Scientist: The target is an EthD domain-containing protein from Actinomycetota, possibly just one domain of it, and the binder is an antibody Fv.

Target sequence: MPKGVMVIQTSPSDPSREDEFNEWYSNTHLPEVCEVPGIVAARRYRVLDDTDPARHSYLAIYELEADDLTATLKELRARTASGQIGLSDTLRLDPPPSIAIYELLE

Starting design: VH: QVQLKESGPGLVAPSQSLSITCTVSGFKMFSSAWHWVRQPPGKGLEWLGVIIGEGITYYNSALMSRVSISKDNSKSQVFLKMKSLQTDDTAMYYCARGVLMINGEFTQIDYWGQGTSVTVSS VL: QAVVTQESALTTSPGETVTLTCRSSTGAVTTGNYVNWVQEKPDHLFTGLIGGGFDRVPGVPARFSGSLIGDKAALTITGAQTEDEAIYFCALRYNNRWVFGGGTKLTVL

A model of the two together, with the target as the first chain:
Amino acid sequence: MPKGVMVIQTSPSDPSREDEFNEWYSNTHLPEVCEVPGIVAARRYRVLDDTDPARHSYLAIYELEADDLTATLKELRARTASGQIGLSDTLRLDPPPSIAIYELLE
Amino acid sequence: QVQLKESGPGLVAPSQSLSITCTVSGFKMFSSAWHWVRQPPGKGLEWLGVIIGEGITYYNSALMSRVSISKDNSKSQVFLKMKSLQTDDTAMYYCARGVLMINGEFTQIDYWGQGTSVTVSS
Amino acid sequence: QAVVTQESALTTSPGETVTLTCRSSTGAVTTGNYVNWVQEKPDHLFTGLIGGGFDRVPGVPARFSGSLIGDKAALTITGAQTEDEAIYFCALRYNNRWVFGGGTKLTVL
Repeated sequence: MPKGVMVIQTSPSDPSREDEFNEWYSNTHLPEVCEVPGIVAARRYRVLDDTDPARHSYLAIYELEADDLTATLKELRARTASGQIGLSDTLRLDPPPSIAIYELLE
Repeated sequence: QVQLKESGPGLVAPSQSLSITCTVSGFKMFSSAWHWVRQPPGKGLEWLGVIIGEGITYYNSALMSRVSISKDNSKSQVFLKMKSLQTDDTAMYYCARGVLMINGEFTQIDYWGQGTSVTVSS
Repeated sequence: QAVVTQESALTTSPGETVTLTCRSSTGAVTTGNYVNWVQEKPDHLFTGLIGGGFDRVPGVPARFSGSLIGDKAALTITGAQTEDEAIYFCALRYNNRWVFGGGTKLTVL
């Protein structure tokens, strides 16, 4: 079964809303993304030691596991388009979040 | 369901400004990209611009000095303002919704309003 | 400025497969141009059909599909129906800005 990770780096839109951002991400966004078939787990991380002000403050790593990872990503796009998976105005879009997707080597 | 409805002045005198409001129902404002497009009589579509997030905008480069897009998330409204109108600004004006991905990409224009007619005439 | 070019008119018959094309003046159309296809019916009724990544908008019949063919984007209608008579626009994205083609009038006889 194909496996991979989806790596997303984000920051709060305003430092004063950082707690609201983390509450939304952990308690609403992460569960909604993990409801997509083939997205089986997720963990969040805070930047530990950062001297680069352009770097995002938070990282989410989603574990992917499905017979067809392309179908998993298509379903994620569909749920985003329908509004089942939404965004919060606590999310910084400039600079934009980063996204990278990797397949497990074997 | 996402629904979009434009409301504008109908008739505008040359050199005056245009304001059009797009009212959105059935969807969160922050989670989408909001486009403005126009169609002059008997002609094709011209993209005017888009707004995403907390006010990030991109405009048609030929019109960017005259076009301003804003929104009010609490009222579910998107606004188009254009200044210094001339007769060739006569068109149907549409708002349209696009999908906004978490990485800030907007790659679709999927739901369209009914449009509102604007005539620029002295 | 980029110019996006489409056939001005095409004629087909019910049950036929027809392909509409969308060309960029700047070179080959790529997935980075996120081609979109939009249908216009009377009176000024616009409906999105195909978005970036060739995703079909919900509710759009499966006979509509998008692809890249050679250096152009393509909209294929497999088994055209009389209700598909319409004007079809493509749009290409360049540096977060969109440019529409001139539209193709499809007649189904």

How does it sit?

Colleague: These structures and outcomes are all computed, with no experimental check. Numbering runs sequentially along each chain.

In CDR-H3, VH I102 nestles among target I8, Y25, H29 and L87, with VH L100 against L87 and VH N103 against strand residue I99. VH R97, V99 and M101 meet the target helix carrying R77, T80 and A81, while VL D55 forms a salt bridge with R77. VH F30, S31 and I56 line the target's loop residues from L87 to D94. Each candidate is compared with the baseline, the best design so far.

Scientist: Would VL D55Y hurt how this binder sticks to the target?

Colleague: Yes, it's predicted to hurt badly. The CDR-L2 aspartate pairs with target R77, and tyrosine replaces its negative charge with a bulky neutral ring. No reliable pose emerges, so the lost salt bridge is a likely cause, though an inferred one.

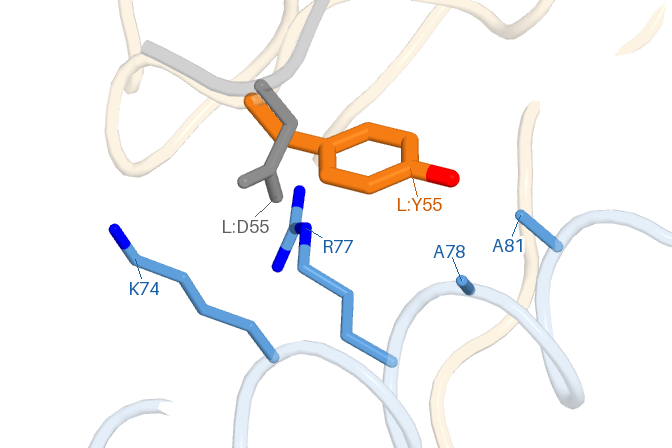
VL D55Y near target K74, R77, A78 and A81, with the old side chain gray, the new one orange and target residues blue. Each close-up shows one of several predicted models, with close polar atoms joined by dashes; the discussion ignores those that don't recur across predictions.

Scientist: For VH S31W/M101V, which way does binding move?

Colleague: Sharply downward in the prediction, with no convincing placement. The small CDR-H1 serine hydrogen-bonds to the backbone of target L87, and the methionine lies against target R77 and T80. Tryptophan may crowd the loop and valine may fall short of the helix, but their effects can't be separated.

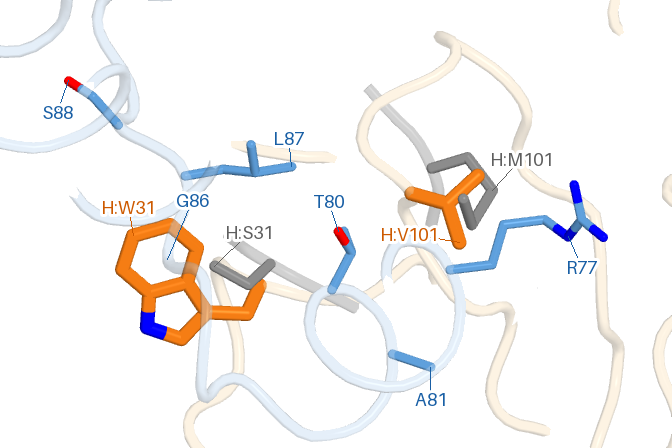
VH S31W/M101V with target R77, T80, A81, G86, L87 and S88.

Scientist: Should I expect VH N103D to leave binding intact, or change it?

Colleague: Expect it to stay about intact. Aspartate has nearly asparagine's shape and still touches target I99. VH I102 gains target M6, L76 and T80, but VH F30 leaves target L87, and VH S31 and R97 lose their backbone hydrogen bonds. Those changes may offset each other, and the baseline stays.

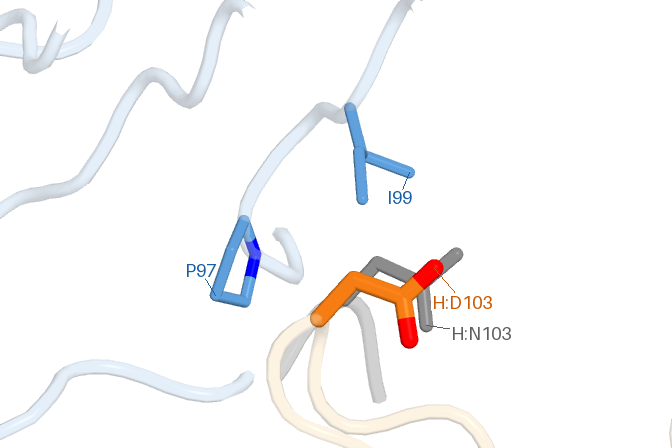
VH N103D beside target P97 and I99.

Scientist: Suppose I say VH Q108M would impair recognition. True?

Colleague: Not true; recognition is predicted to improve. Neither glutamine nor the less polar methionine makes lasting target contact from this CDR-H3 position, so the contacts don't explain the gain. Q108M joins the baseline.

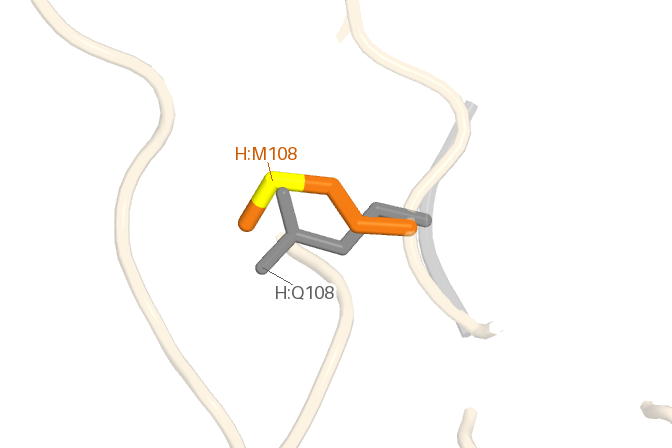
VH Q108M, with no target residue near enough to draw.

Scientist: Would VH R97K weaken the binder's hold?

Colleague: No, likely no real effect in the model. Arginine hydrogen-bonds to the backbone of target A81, whereas the shorter lysine only grazes that residue. Keeping the positive charge may suffice, or a new contact between VH F27 and target G83 may compensate. The baseline keeps arginine.

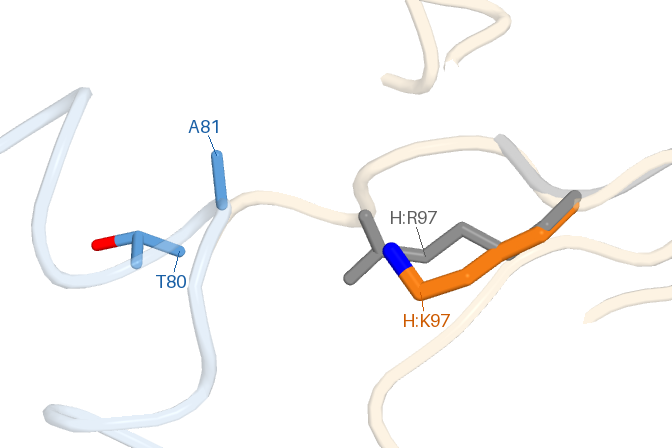
VH R97K next to target T80 and A81.

Scientist: What direction does binding take with VH I56A/R97G?

Colleague: Steeply downward, as computed, and the complex has no dependable pose. Alanine removes most of the CDR-H2 side chain resting on target L93 and D94. Glycine removes the one that bonds to target A81 and adds flexibility at the base of CDR-H3. Either loss could be responsible.

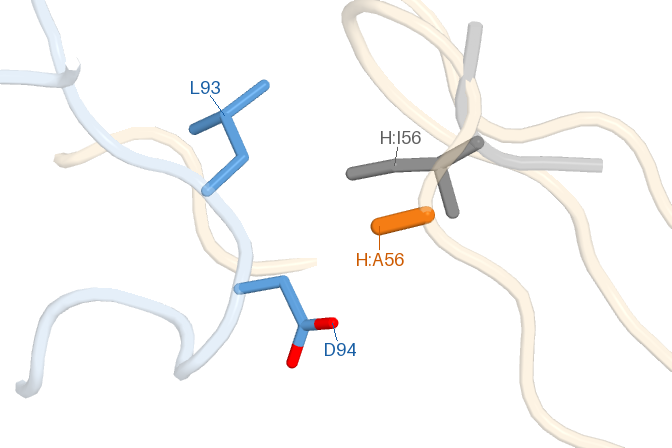
VH I56A beside target L93 and D94.

Scientist: Does VH I102F/N103Y leave binding as it is?

Colleague: No, it's predicted to change much for the worse. Isoleucine fits among target I8, Y25, H29 and L87, with the asparagine alongside at target I99. Adjacent aromatic rings may be too much for that space, though without a trustworthy pose I can't single out either.

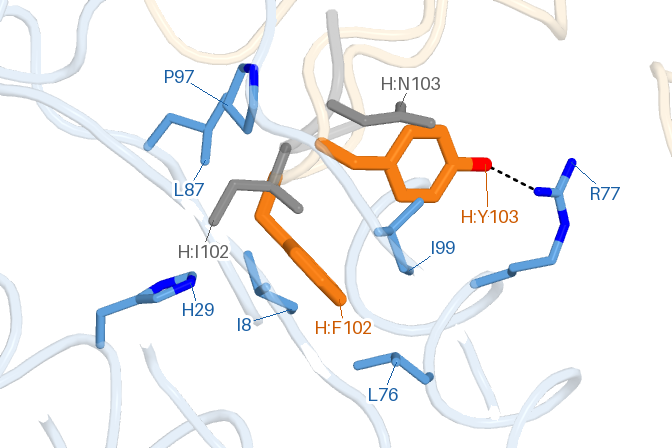
VH I102F/N103Y with target I8, H29, L76, R77, L87, P97 and I99.

Scientist: Is it true that VH M101L/N103T would impair recognition?

Colleague: True, predicted recognition falls. Threonine keeps the contact with target I99. Leucine keeps target T80 but loses R77, which the longer, more flexible methionine reaches. That suggests reach matters at VH 101, although the threonine could also contribute.

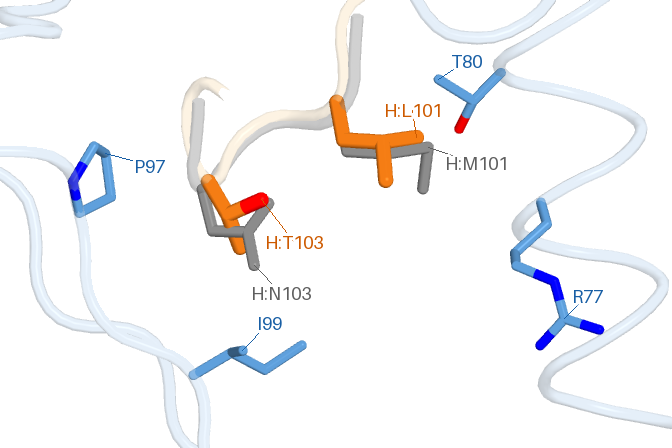
VH M101L/N103T with target R77, T80, P97 and I99.

Scientist: Would VH S31R/L100F hurt binding?

Colleague: Yes, severely, according to the model, which can't settle on a pose. Both original residues meet target L87, serine through its backbone and leucine through nonpolar contact. Both replacements are larger, so crowding around L87 is plausible from either side.

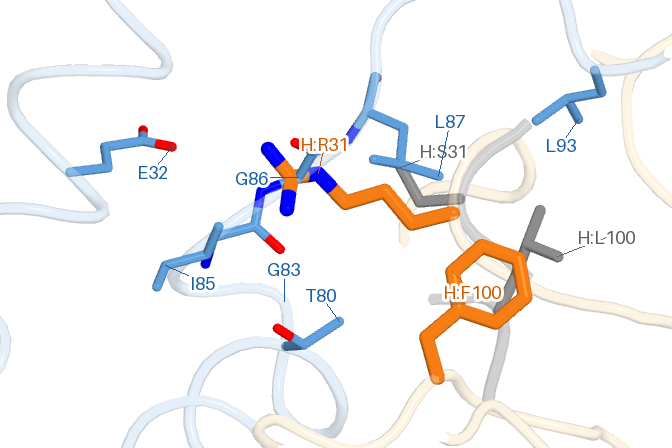
VH S31R/L100F laid onto the earlier design's pose, with target E32, T80, G83, I85, G86, L87 and L93.

Scientist: For VH I102Y/G104W, does binding go up or down?

Colleague: Far down in the prediction, with no credible docking. Tyrosine puts a ring and a hydroxyl into the isoleucine's largely hydrophobic niche. The glycine only brushes target L93, but tryptophan there adds bulk and restricts the loop's backbone. Again, the pair shares the suspicion.

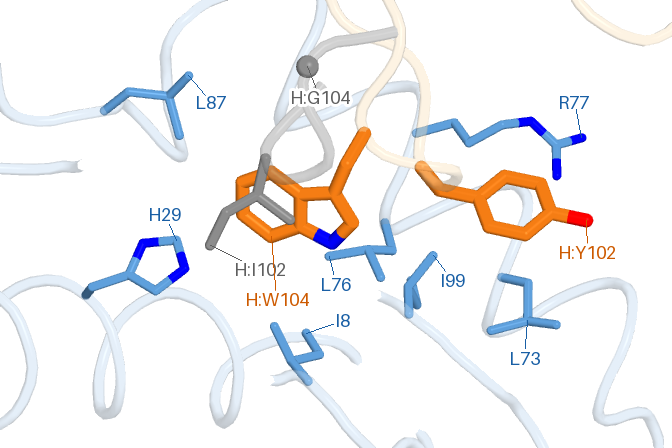
VH I102Y/G104W laid onto the earlier design's pose, with target I8, H29, L73, L76, R77, L87 and I99.

Scientist: Should I expect VH L100Y to preserve binding or alter it?

Colleague: Expect a large change for the worse. The leucine-to-leucine contact with target L87 gives way to an uncertain pose. This substitution comes alone, so it points to position 100 itself, where a rigid ring probably fits poorly.

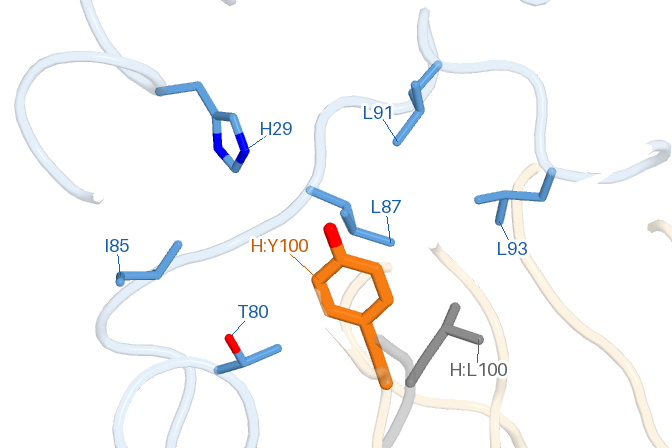
VH L100Y with target H29, T80, I85, L87, L91 and L93.

Scientist: VL G53M would impair recognition. True or not?

Colleague: Not true; the model favors it. This CDR-L2 glycine has no consistent target contact, while methionine reaches target R77. It can plausibly lie along the arginine's hydrocarbon stem while VL D55 pairs with the charged tip. The baseline now carries VL G53M along with VH Q108M.

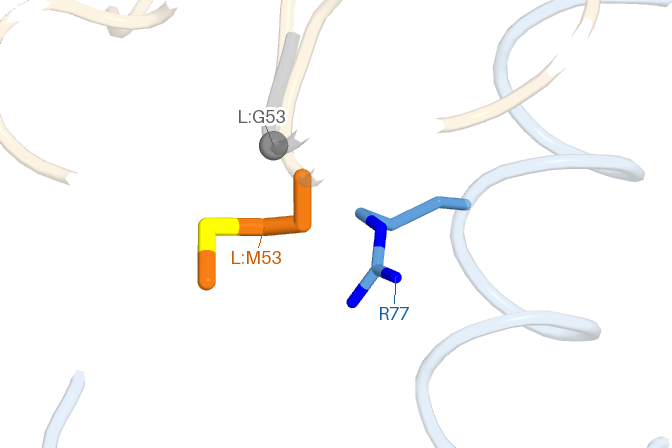
VL G53M beside target R77.

Scientist: Would VH D110N hurt the interaction?

Colleague: Yes, it's predicted to hurt. The CDR-H3 aspartate has no stable target contact, and asparagine gains a hydrogen bond to the backbone of target A81, but VH I56 loses target D94. Perhaps the charge helps hold CDR-H3 in shape. An added hydrogen bond doesn't guarantee a better design.

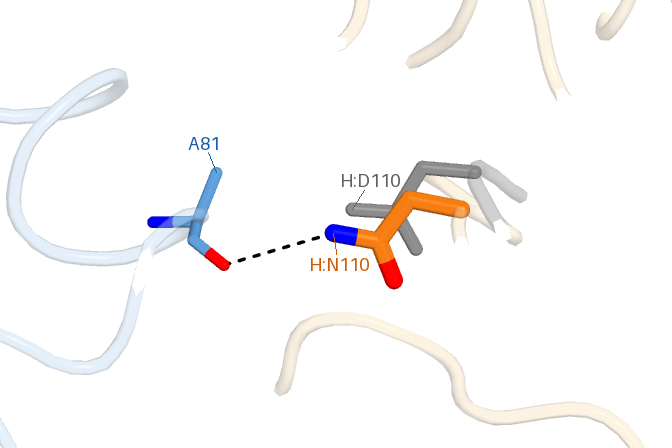
VH D110N near target A81.

Scientist: Which way does VH L100N take binding?

Colleague: Downward: modelled binding deteriorates. Polar asparagine only skims target T80, A81 and L87, and the binder shifts. VH I102 picks up target I99, but VH S31 and R97 lose their backbone hydrogen bonds and VH V99 leaves target T80. Together with the tyrosine result, this suggests position 100 needs both leucine's shape and its hydrophobicity.

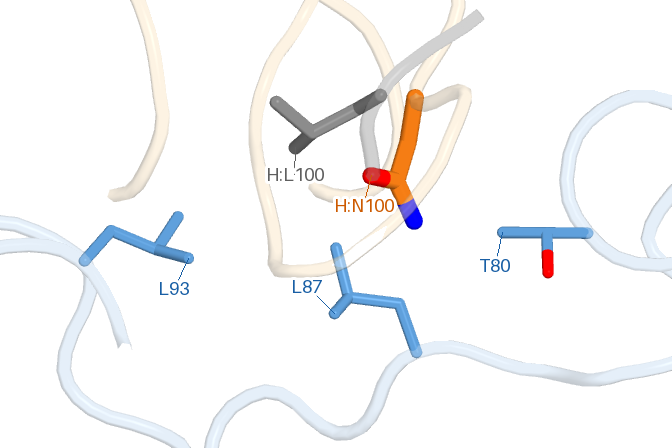
VH L100N with target T80, L87 and L93.

Scientist: Should I expect VH N103D/VL W98F to leave binding intact, or change it?

Colleague: Change it, for the better, by prediction. Aspartate keeps the contact with target I99, neither aromatic residue at VL 98 in CDR-L3 steadily touches the target, and VH V99 loses target T80. None of that explains the gain. N103D alone is neutral on an earlier baseline, but W98F never appears alone, so the credit stays with the pair. Both enter the baseline.

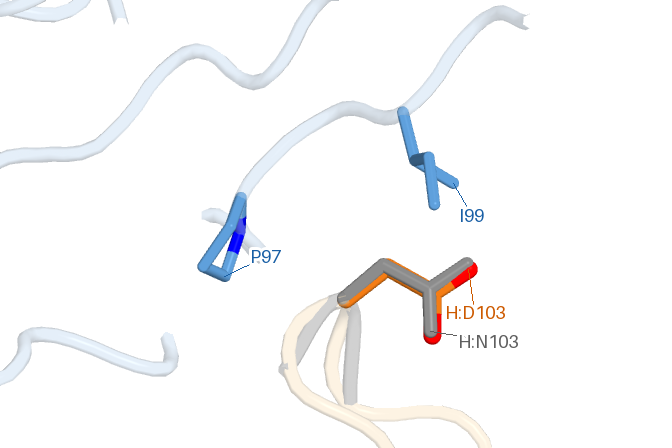
VH N103D shown with target P97 and I99.

Scientist: Would it be true to say VL D55F impairs recognition?

Colleague: True, and the predicted loss is large. Phenylalanine rests against target K74 and R77 but can't form the salt bridge, and VL M53 loses R77. VH E105 pairs with R77 instead and VH V99 regains target T80, without rescuing the candidate. As with tyrosine, a ring seems a poor substitute for the negative charge here.

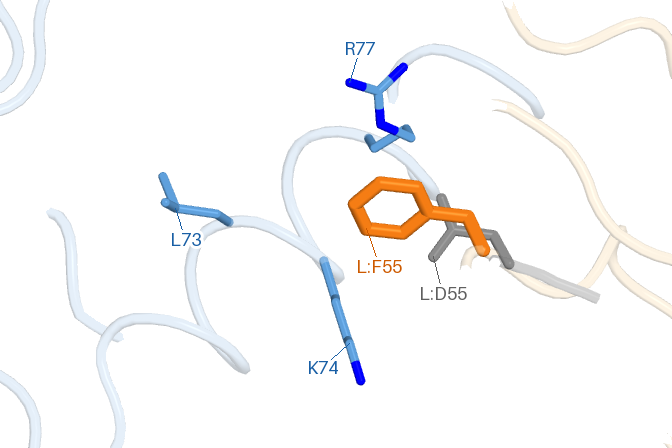
VL D55F with target L73, K74 and R77.

Scientist: Would VH I56W hurt how the binder sticks?

Colleague: Yes, it's predicted to hurt a great deal. Isoleucine touches target L93 and D94, while tryptophan keeps only D94, and VH I102 also loses target Y25. The larger ring may miss the hydrophobic partner and disturb how CDR-H3 seats.

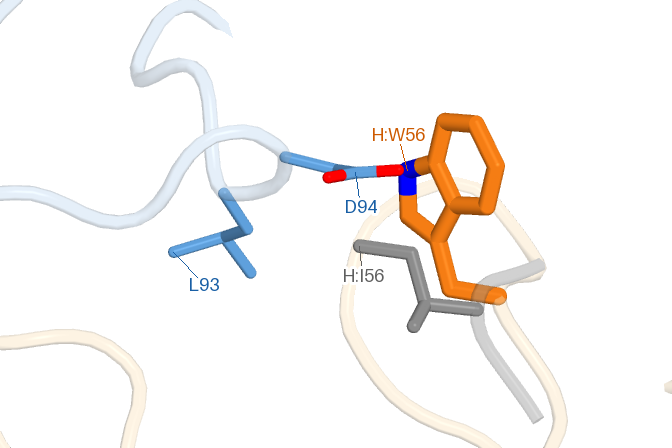
VH I56W next to target L93 and D94.

Scientist: Which design comes out best overall?

Colleague: The one carrying VH N103D/Q108M and VL G53M/W98F. Its predicted binding is far better than the starting design's, and its interface is modelled with confidence.

Final design: VH: QVQLKESGPGLVAPSQSLSITCTVSGFKMFSSAWHWVRQPPGKGLEWLGVIIGEGITYYNSALMSRVSISKDNSKSQVFLKMKSLQTDDTAMYYCARGVLMIDGEFTMIDYWGQGTSVTVSS VL: QAVVTQESALTTSPGETVTLTCRSSTGAVTTGNYVNWVQEKPDHLFTGLIGGMFDRVPGVPARFSGSLIGDKAALTITGAQTEDEAIYFCALRYNNRFVFGGGTKLTVL

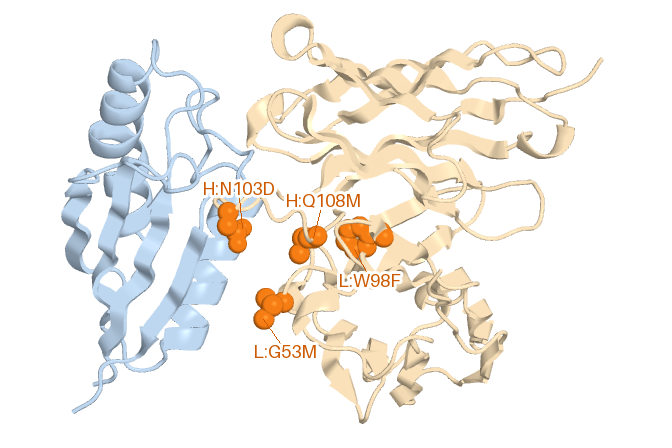
The whole final complex, with the target pale blue, the binder pale orange and side chains that differ from the start as orange spheres.

Scientist: So what does this target want from a binder?

Colleague: The predictions favor aliphatic side chains at the center: VH L100 against target L87, VH I102 among target I8, Y25, H29 and L87, and VH I56 against target L93. Around target R77 they favor a negative charge at VL 55, with flexible methionines at VL 53 and VH 101. Along the target's L87 loop, the best design retains aromatic VH F30 and the small hydrogen-bonding VH S31, though its VH E54 sits near the like-charged target D89.

VH 97 tolerates arginine or lysine, and VH 103 asparagine or aspartate. Away from direct contact, the predictions favor keeping VH D110 and adopting VH M108, plus VL F98 together with VH D103.

They disfavor aromatics at VL 55, VH 56 and VH 100, and a small polar residue at VH 100. Bulky replacements at VH 31 and VH 102 to 104 also look risky, although that evidence comes only from paired substitutions.